# A nanobody against an ABM domain-containing protein

The target is an ABM domain-containing protein from Rhodobacterales: MFVVTVTFTLKPGKRSAFLPLMVENASTSLRGEPGCQQFDVCLGDDPETVFLYEVYDDSMAFSAHLESAHFQSFDTAVADMIATKVVHQYSEVIR

Starting nanobody, numbered sequentially along the chain: QVQLQESGGGLVQSGGSLRLSCAASRNILSFNSIGWYRQAPGNQRELVASILSNGSTKYVDSVKGRFTISRDIAENTVYLQMNSLNPEDTAVYYCKGYEIVGGELDYYWGKGTQVTVSS

Modelled complex:
């Protein structure tokens, strides 16, 4: 079990353009990547913050996600909408 | 500044072999992954093979059994051995690495090396 978290801080006014693209990437990953177990797009009170909670089989499955055509298309499409992006990886999960 | 430098491209006859090298300016184990991509004219870059820092490898289906990714940690070099080449393998081959450090995901690309397979 390999967990990835992503926190996007968006440029002002970009959430309405960003969110459909992010949701499409998440749904494509769940549907098309055997090693993607969970991909949540989380919204809080801050309109400029989008949080991702991603679960993969292992680090190879996460690398496969980053190497996929749908991720590369998404990443290119949203590049100008993002102020910051923070990625954390967790290889040990305690329940 | 991290640099990736490809070499080993060239002209080869169908059925032939080439070995590409990707020399890194830093310890290759510091990358989460290093891989080979290729781009034929008019197409987007596509993954060919990748190797993770733990040694795990991945290949696109069209090259399985013909291409082998490997590394020499002491030389900070990743290799792509390409056997049984056919004209469809003609492309510019790029080395790409990524790393996640302090929450920051960064990508690094080489300049590319041409591979041309004649019939």
């Amino acid at each position: 079990m390999f967990v990835v978290t992503v926190t996007f801080t968006l440029k002002p006014g970009k959430r309405s353009a960003f969110l459909p693209l992010m949701v499409e990437n998440a749904s494509t990953s769940l549907r098309g990547e055997p090693g993607c177990q969970q991909f949540d797009v989380c919204l809080g009170d801050d309109p400029e913050t989008v949080f991702l909670y991603e679960v993969y089989d292992d680090s190879m499955a996460f690398s496969a996600h980053l190497e996929s055509a749908h991720f590369q298309s998404f990443d290119t499409a949203v590049a100008d909408m993002i102020a910051t992006k923070v990625v954390h990886q967790y290889s040990e999960v305690i329940r | 500044q991290v640099q990736l430098q490809e070499s080993g491209g060239g002209l080869v006859q169908s059925g032939g072999s080439l070995r590409l090298s990707c020399a890194a300016s830093r310890n290759i184990l510091s990358f989460n992954s290093i891989g080979w991509y290729r781009q034929a004219p008019g197409n987007q870059r596509e993954l060919v093979a990748s190797i993770l820092s733990n040694g795990s490898t991945k290949y696109v289906d069209s090259v399985k059994g013909r291409f082998t990714i490997s590394r020499d940690i002491a030389e900070n070099t990743v290799y792509l051995q390409m056997n049984s080449l056919n004209p469809e393998d003609t492309a510019v081959y790029y080395c790409k690495g990524y790393e996640i450090v302090g929450g920051e995901l960064d990508y690094y690309w080489g300049k590319g090396t041409q591979v041309t397979v004649s019939s």

All structures here are modeled, so every effect on binding is a prediction, not a measurement.

## CDR2 and CDR3, across helix and strand

The first mutant combines Ser50→Pro in CDR2 with Ile100→His and Gly103→Ser in CDR3. Ser50 hydrogen-bonds to the target's Glu67, Ile100 rests against target Phe62, Val87 and Gln89, and Gly103 makes a backbone-to-backbone hydrogen bond with Val87. Predicted binding is far weaker than for the starting design, which remains the incumbent. The model finds no reliable pose. Proline cannot donate the serine's hydrogen bond and histidine is more polar than isoleucine, but the effects cannot be separated.

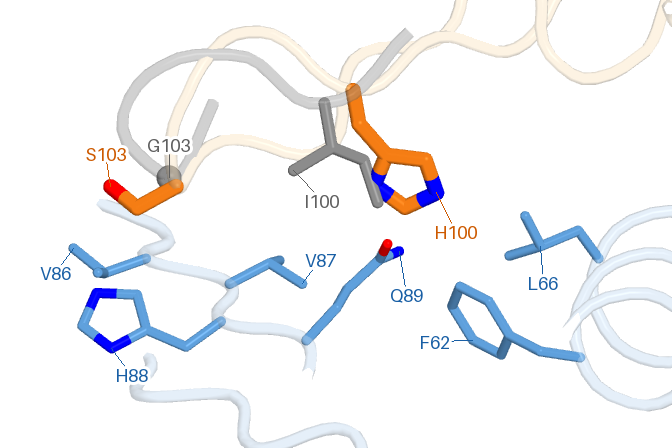
Ile100→His and Gly103→Ser near target Phe62, Val87 and Gln89, with old side chains gray, new ones orange and target residues blue. Dashes in these pictures mark polar contacts in a single prediction; the description keeps to bonds found in a majority of the models.

Next come Ser50→Asn, Tyr98→Phe and Tyr107→Lys. Ser50 bonds to the target's Glu67, Tyr98 lies on Leu66, and Tyr107 grazes Leu66, Phe71 and Asp75. This mutant scores far below the incumbent, and its placement is uncertain. Lysine may be a poor neighbor for the greasy Leu66 and Phe71, though either other mutation could be responsible.

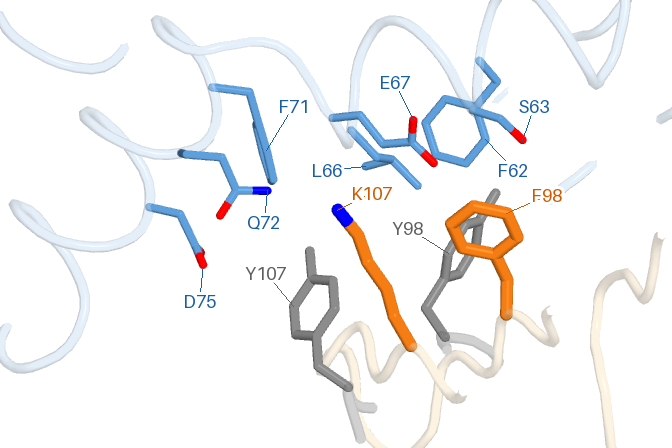
Tyr98→Phe and Tyr107→Lys beside target Ser63, Leu66, Phe71 and Asp75.

Lys58→Tyr and Leu105→Gln replace a CDR2 residue touching the target's Ala64 and a CDR3 residue touching Val87. By the model, the pair is much less likely to bind. There is no trustworthy complex to inspect, but a polar amide plausibly covers valine less well than leucine does, and position 58 loses its positive charge.

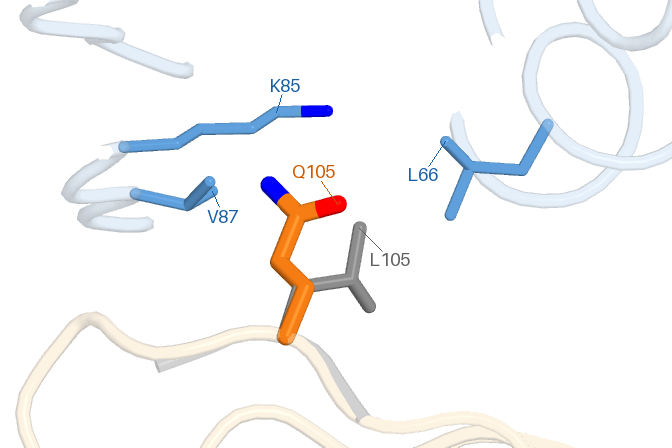
Leu105→Gln laid onto the incumbent's pose, near target Leu66, Lys85 and Val87.

Another mutant carries Leu52→Gly, Lys58→Pro and Tyr107→Lys. Leu52 sits against the target's Ser59 and Met60, Lys58 against Ala64, and Tyr107 lightly against Leu66, Phe71 and Asp75. It is predicted to bind far worse, with no settled position on the target. Glycine removes a side chain and proline restricts the backbone, so CDR2 may lose both surface and shape.

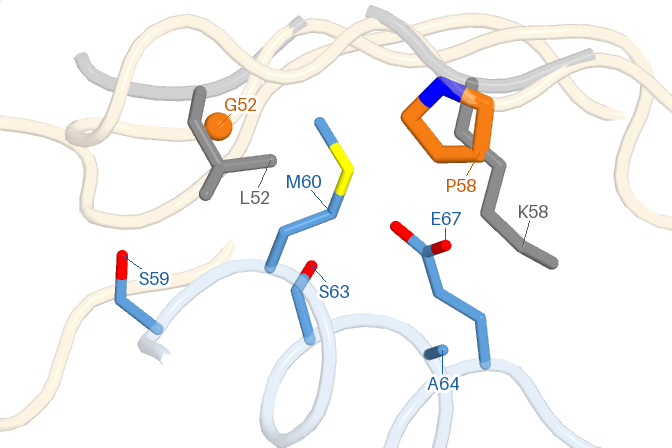
Lys58→Pro and Leu52→Gly laid onto the incumbent's pose, facing target Ser59, Met60 and Ala64.

Asn54→Tyr enlarges a residue that only brushes the target's Ser59, while Tyr98→Phe takes the hydroxyl off the ring touching Leu66. The result is far inferior by the score, and the model cannot place it with confidence. Phenylalanine should still suit leucine, so the missing hydroxyl or the new bulk at 54 may be the cost.

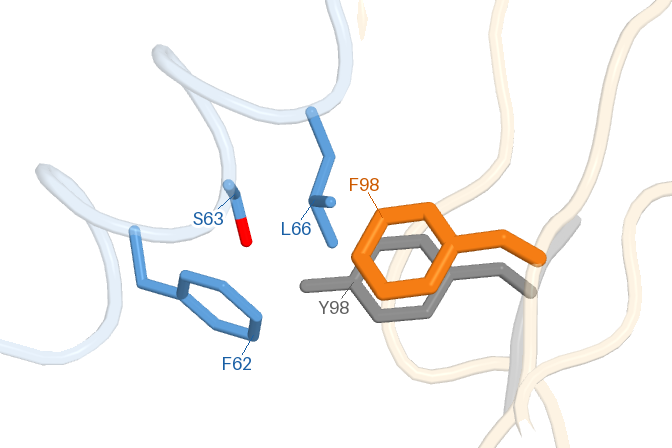
Tyr98→Phe with target Phe62, Ser63 and Leu66.

Lys58→Val shortens the side chain on the target's Ala64, and Ile100→Thr alters the one on Phe62, Val87 and Gln89. Predicted binding is much weaker, and no dependable pose emerges. Threonine keeps isoleucine's branching but offers less nonpolar surface, which may matter between a phenylalanine and a valine.

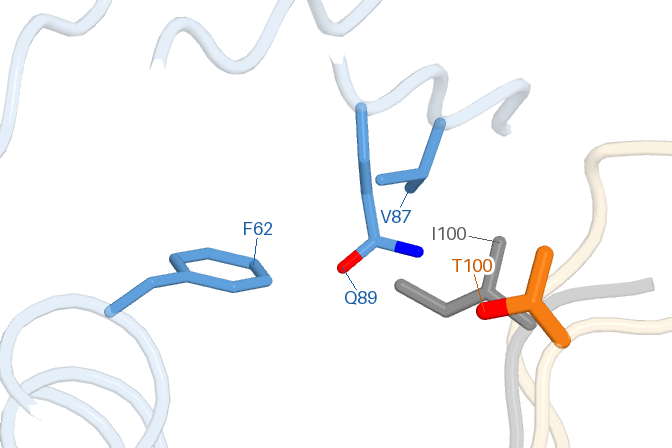
Ile100→Thr laid onto the incumbent's pose, among target Phe62, Val87 and Gln89.

Ile100→Asp and Tyr107→Asp put two acids in CDR3, one at the contact with target Phe62, Val87 and Gln89, the other at the light contact with Leu66, Phe71 and Asp75. The mutant scores far below the incumbent and docks unconvincingly. Stripping water from a carboxylate to set it against hydrophobic residues is probably costly, and the target's Asp75 could repel Asp107.

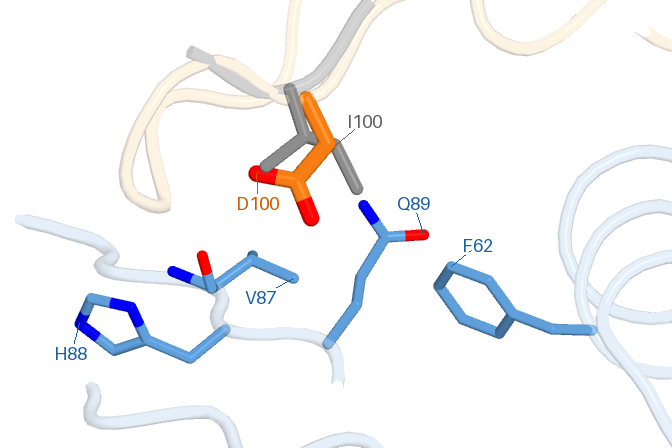
Ile100→Asp laid onto the incumbent's pose, near target Phe62, Val87 and Gln89.

Ser33→Tyr in CDR1 joins Lys58→Tyr and Leu105→Met. Ser33 skims the target's Ser63 and Glu67, Lys58 touches Ala64, and Leu105 touches Val87. The model rates this mutant much less likely to bind and leaves its pose unresolved. Methionine is a mild substitute for leucine, so crowding of the target helix by the new rings is a reasonable, unproven suspicion.

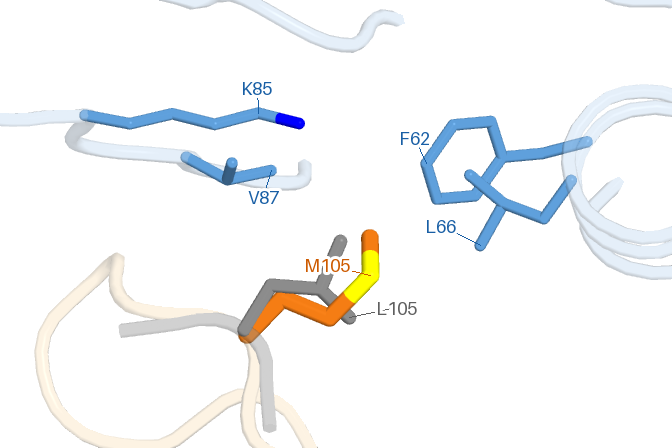
Leu105→Met laid onto the incumbent's pose, near target Leu66, Lys85 and Val87.

With Ser56→Leu and Tyr98→Leu, the residues replaced are one at the fringe of the target's Met60 and one lying on Leu66. This pair is predicted to bind far worse, without a credible pose. Both new side chains are hydrophobic, like their target neighbors, which suggests that greasiness alone is insufficient and that shape or a hydroxyl also counts.

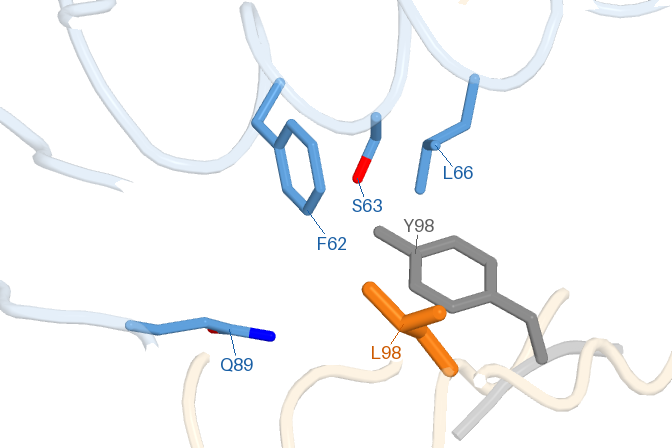
Tyr98→Leu with target Phe62, Ser63 and Leu66.

Tyr98→Arg and Gly103→Asp add charges at the contact with target Leu66 and the backbone bond to Val87. By the score the mutant is far inferior, and its binding mode is undetermined. Arginine may suit Leu66 poorly, and a side chain at 103 could disturb a loop shape that glycine permits.

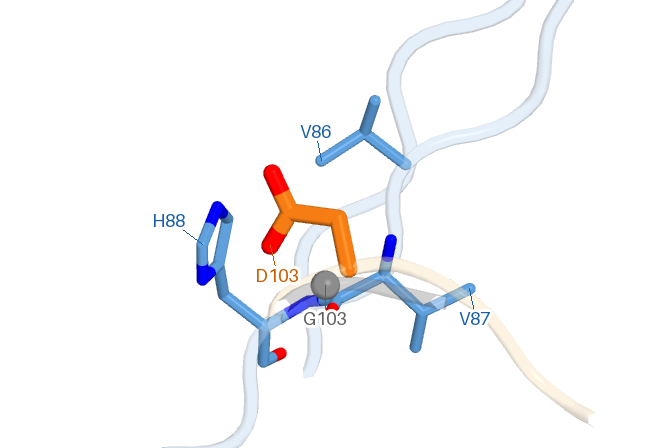
Gly103→Asp laid onto the incumbent's pose, beside target Val86, Val87 and His88.

## CDR2 and the helix from Ser59 to Glu67

Ile34→Met, Leu52→Gln and Lys58→Arg arrive together. Ile34, in CDR1, has no lasting target contact, while Leu52 meets the target's Ser59 and Met60 and Lys58 meets Ala64. Predicted binding is far stronger, and this mutant becomes the incumbent. Gln52 stays against Met60 and gains a hydrogen bond to Ser63. Arg58 lies along Met60 and Ala64 and forms a salt bridge with Glu67, while Met34 stays out of contact. Long side chains with polar tips seem to suit this mixed surface, covering its nonpolar parts while pairing with its polar ones, although no single mutation can take the credit.

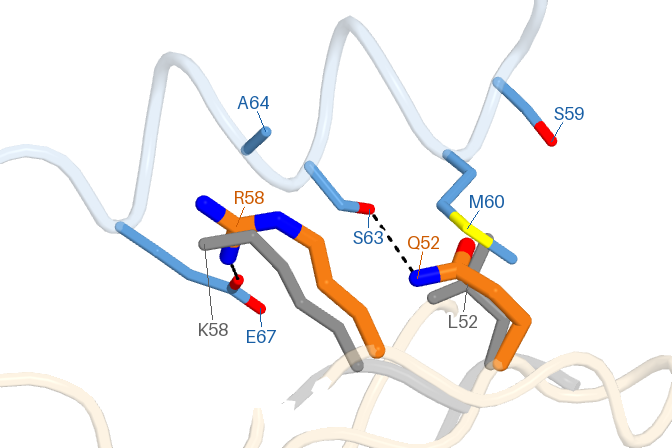
Leu52→Gln and Lys58→Arg against target Met60, Ser63, Ala64 and Glu67.

## Loop positions at the edge of the interface

Ser53→Asn in CDR2 and Glu104→Arg in CDR3 change residues that make no consistent contact with the target. The mutant scores above the incumbent and replaces it, carrying both mutations forward. Neither new side chain makes a steady contact either, so the contacts do not explain the gain.

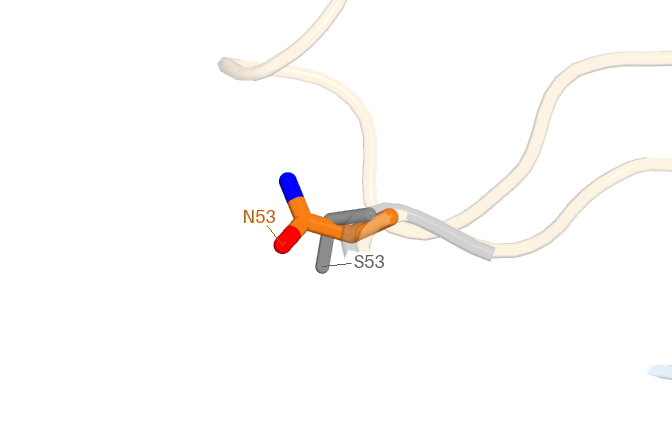
Ser53→Asn, with no target residue close enough to be drawn.

## Around Glu67 and the Leu66–Phe71 patch

Arg58→Val is paired with Val101→Leu. In the incumbent, Arg58 touches the target's Ala64 and bridges to Glu67, whereas Val101 has no regular partner. Predicted binding is much weaker, so neither is kept. Val58 only just reaches Met60, and Leu101 gains no contact. The likeliest reason is that a short, neutral side chain gives up both the Ala64 contact and the salt bridge.

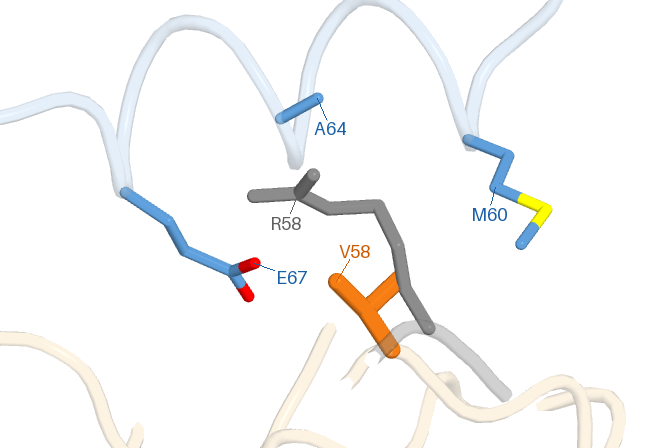
Arg58→Val facing target Met60, Ala64 and Glu67.

Asn54→Asp changes a residue now without steady target contact, and Tyr107→Phe changes the ring that grazes target Leu66, Phe71 and Asp75. This mutant is predicted to bind better and takes over as incumbent. Phe107 settles against Leu66 and Phe71, while Asp54 remains out of contact. Without a hydroxyl to accommodate, the ring can probably sit closer to this hydrophobic patch, though Asp54 may contribute indirectly.

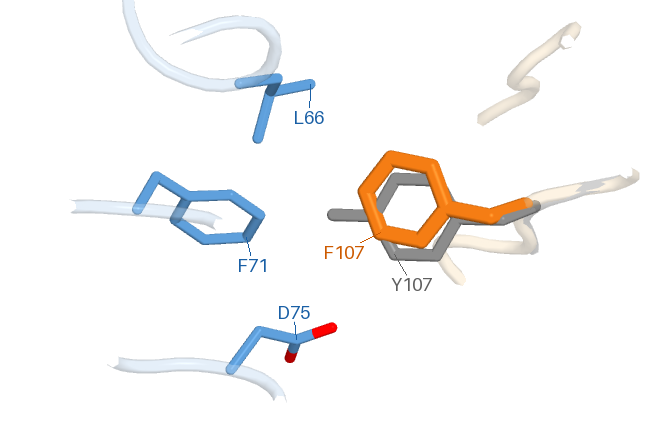
Tyr107→Phe beside target Leu66, Phe71 and Asp75.

Ser50→Tyr replaces the hydrogen-bond partner of the target's Glu67, and Phe107→Tyr restores the hydroxyl to the ring on Leu66 and Phe71. By the model the mutant is less likely to bind, and the incumbent stands. Tyr50 contacts Met60, Ser63 and Glu67 and bonds to the backbone of Ala64. The binder's Tyr37 gains hydrogen bonds to Glu67 and Gln72, and its Gln52 gains one to the Ser59 backbone. However, Arg58 loses Ala64 and its salt bridge, and Tyr107 returns to a glancing contact. The new bonds apparently do not repay those losses.

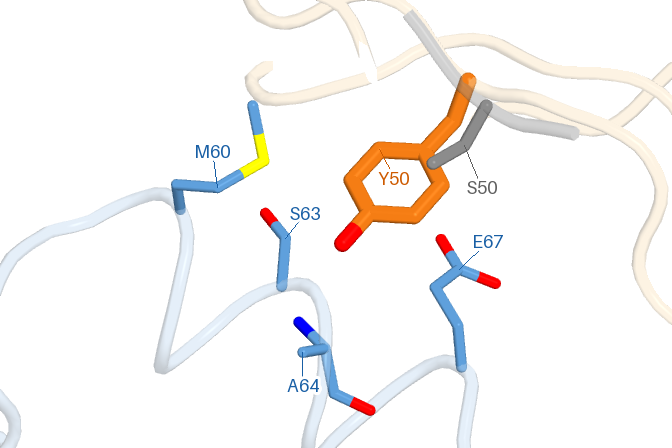
Ser50→Tyr among target Met60, Ser63, Ala64 and Glu67.

Arg58→Lys and Phe107→Tyr restore two starting residues. Arg58 covers the target's Met60 and Ala64 and pairs with Glu67, while Phe107 rests on Leu66 and Phe71. The mutant scores far below the incumbent and is set aside. Lys58 keeps Ala64 and the salt bridge but loses Met60, and Tyr107 again only skims its patch. Charge alone therefore seems insufficient: arginine's broader end, the closer fit of phenylalanine, or both may matter.

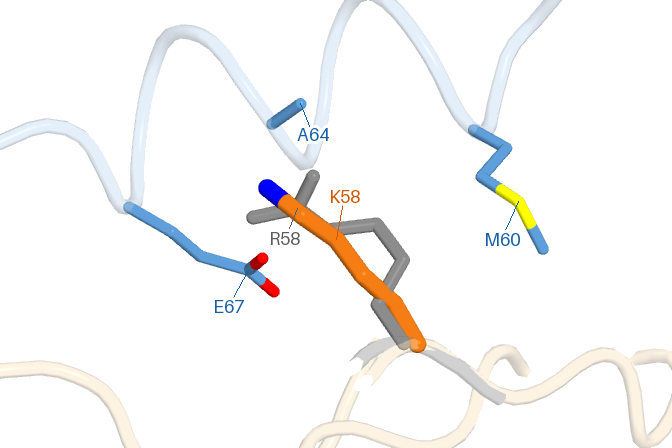
Arg58→Lys near target Met60, Ala64 and Glu67.

## The whole interface

The best design overall carries Ile34→Met, Leu52→Gln, Ser53→Asn, Asn54→Asp, Lys58→Arg, Glu104→Arg and Tyr107→Phe. It is predicted to bind far better than the start, with a confidently modeled interface.

Final sequence: QVQLQESGGGLVQSGGSLRLSCAASRNILSFNSMGWYRQAPGNQRELVASIQNDGSTRYVDSVKGRFTISRDIAENTVYLQMNSLNPEDTAVYYCKGYEIVGGRLDFYWGKGTQVTVSS

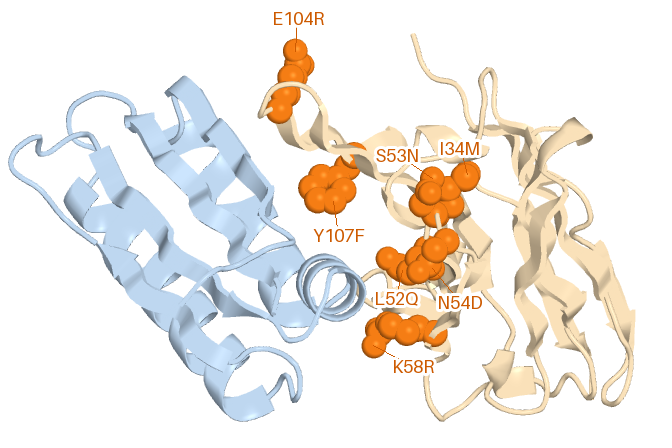
The final complex, with the target pale blue, the binder pale orange and side chains that differ from the start as orange spheres.

Along the target's helix, the predictions favor polar partners in CDR2: a small hydrogen-bonding Ser50 for Glu67, Gln52 for Met60 and Ser63, and Arg58 to span Met60 and Ala64 and pair with Glu67. From the binder's framework, Tyr37 and Leu47 flank Glu67, and Gln44 bonds to target Ser73.

In CDR3 they favor mostly nonpolar side chains: Ile100 on target Phe62, Val87 and Gln89, Leu105 on Leu66 and Val87, and Phe107 on Leu66 and Phe71. Tyr98 both covers Leu66 and hydrogen-bonds to Ser63, while Gly103 pairs its backbone with the target strand at Val87.

The predictions disfavor charged or more polar replacements in this hydrophobic cluster, replacing Tyr98 or Gly103, proline or larger residues at 50, and short or aromatic residues at 58. Every mutant changes several residues at once, so these preferences are inferred from combinations.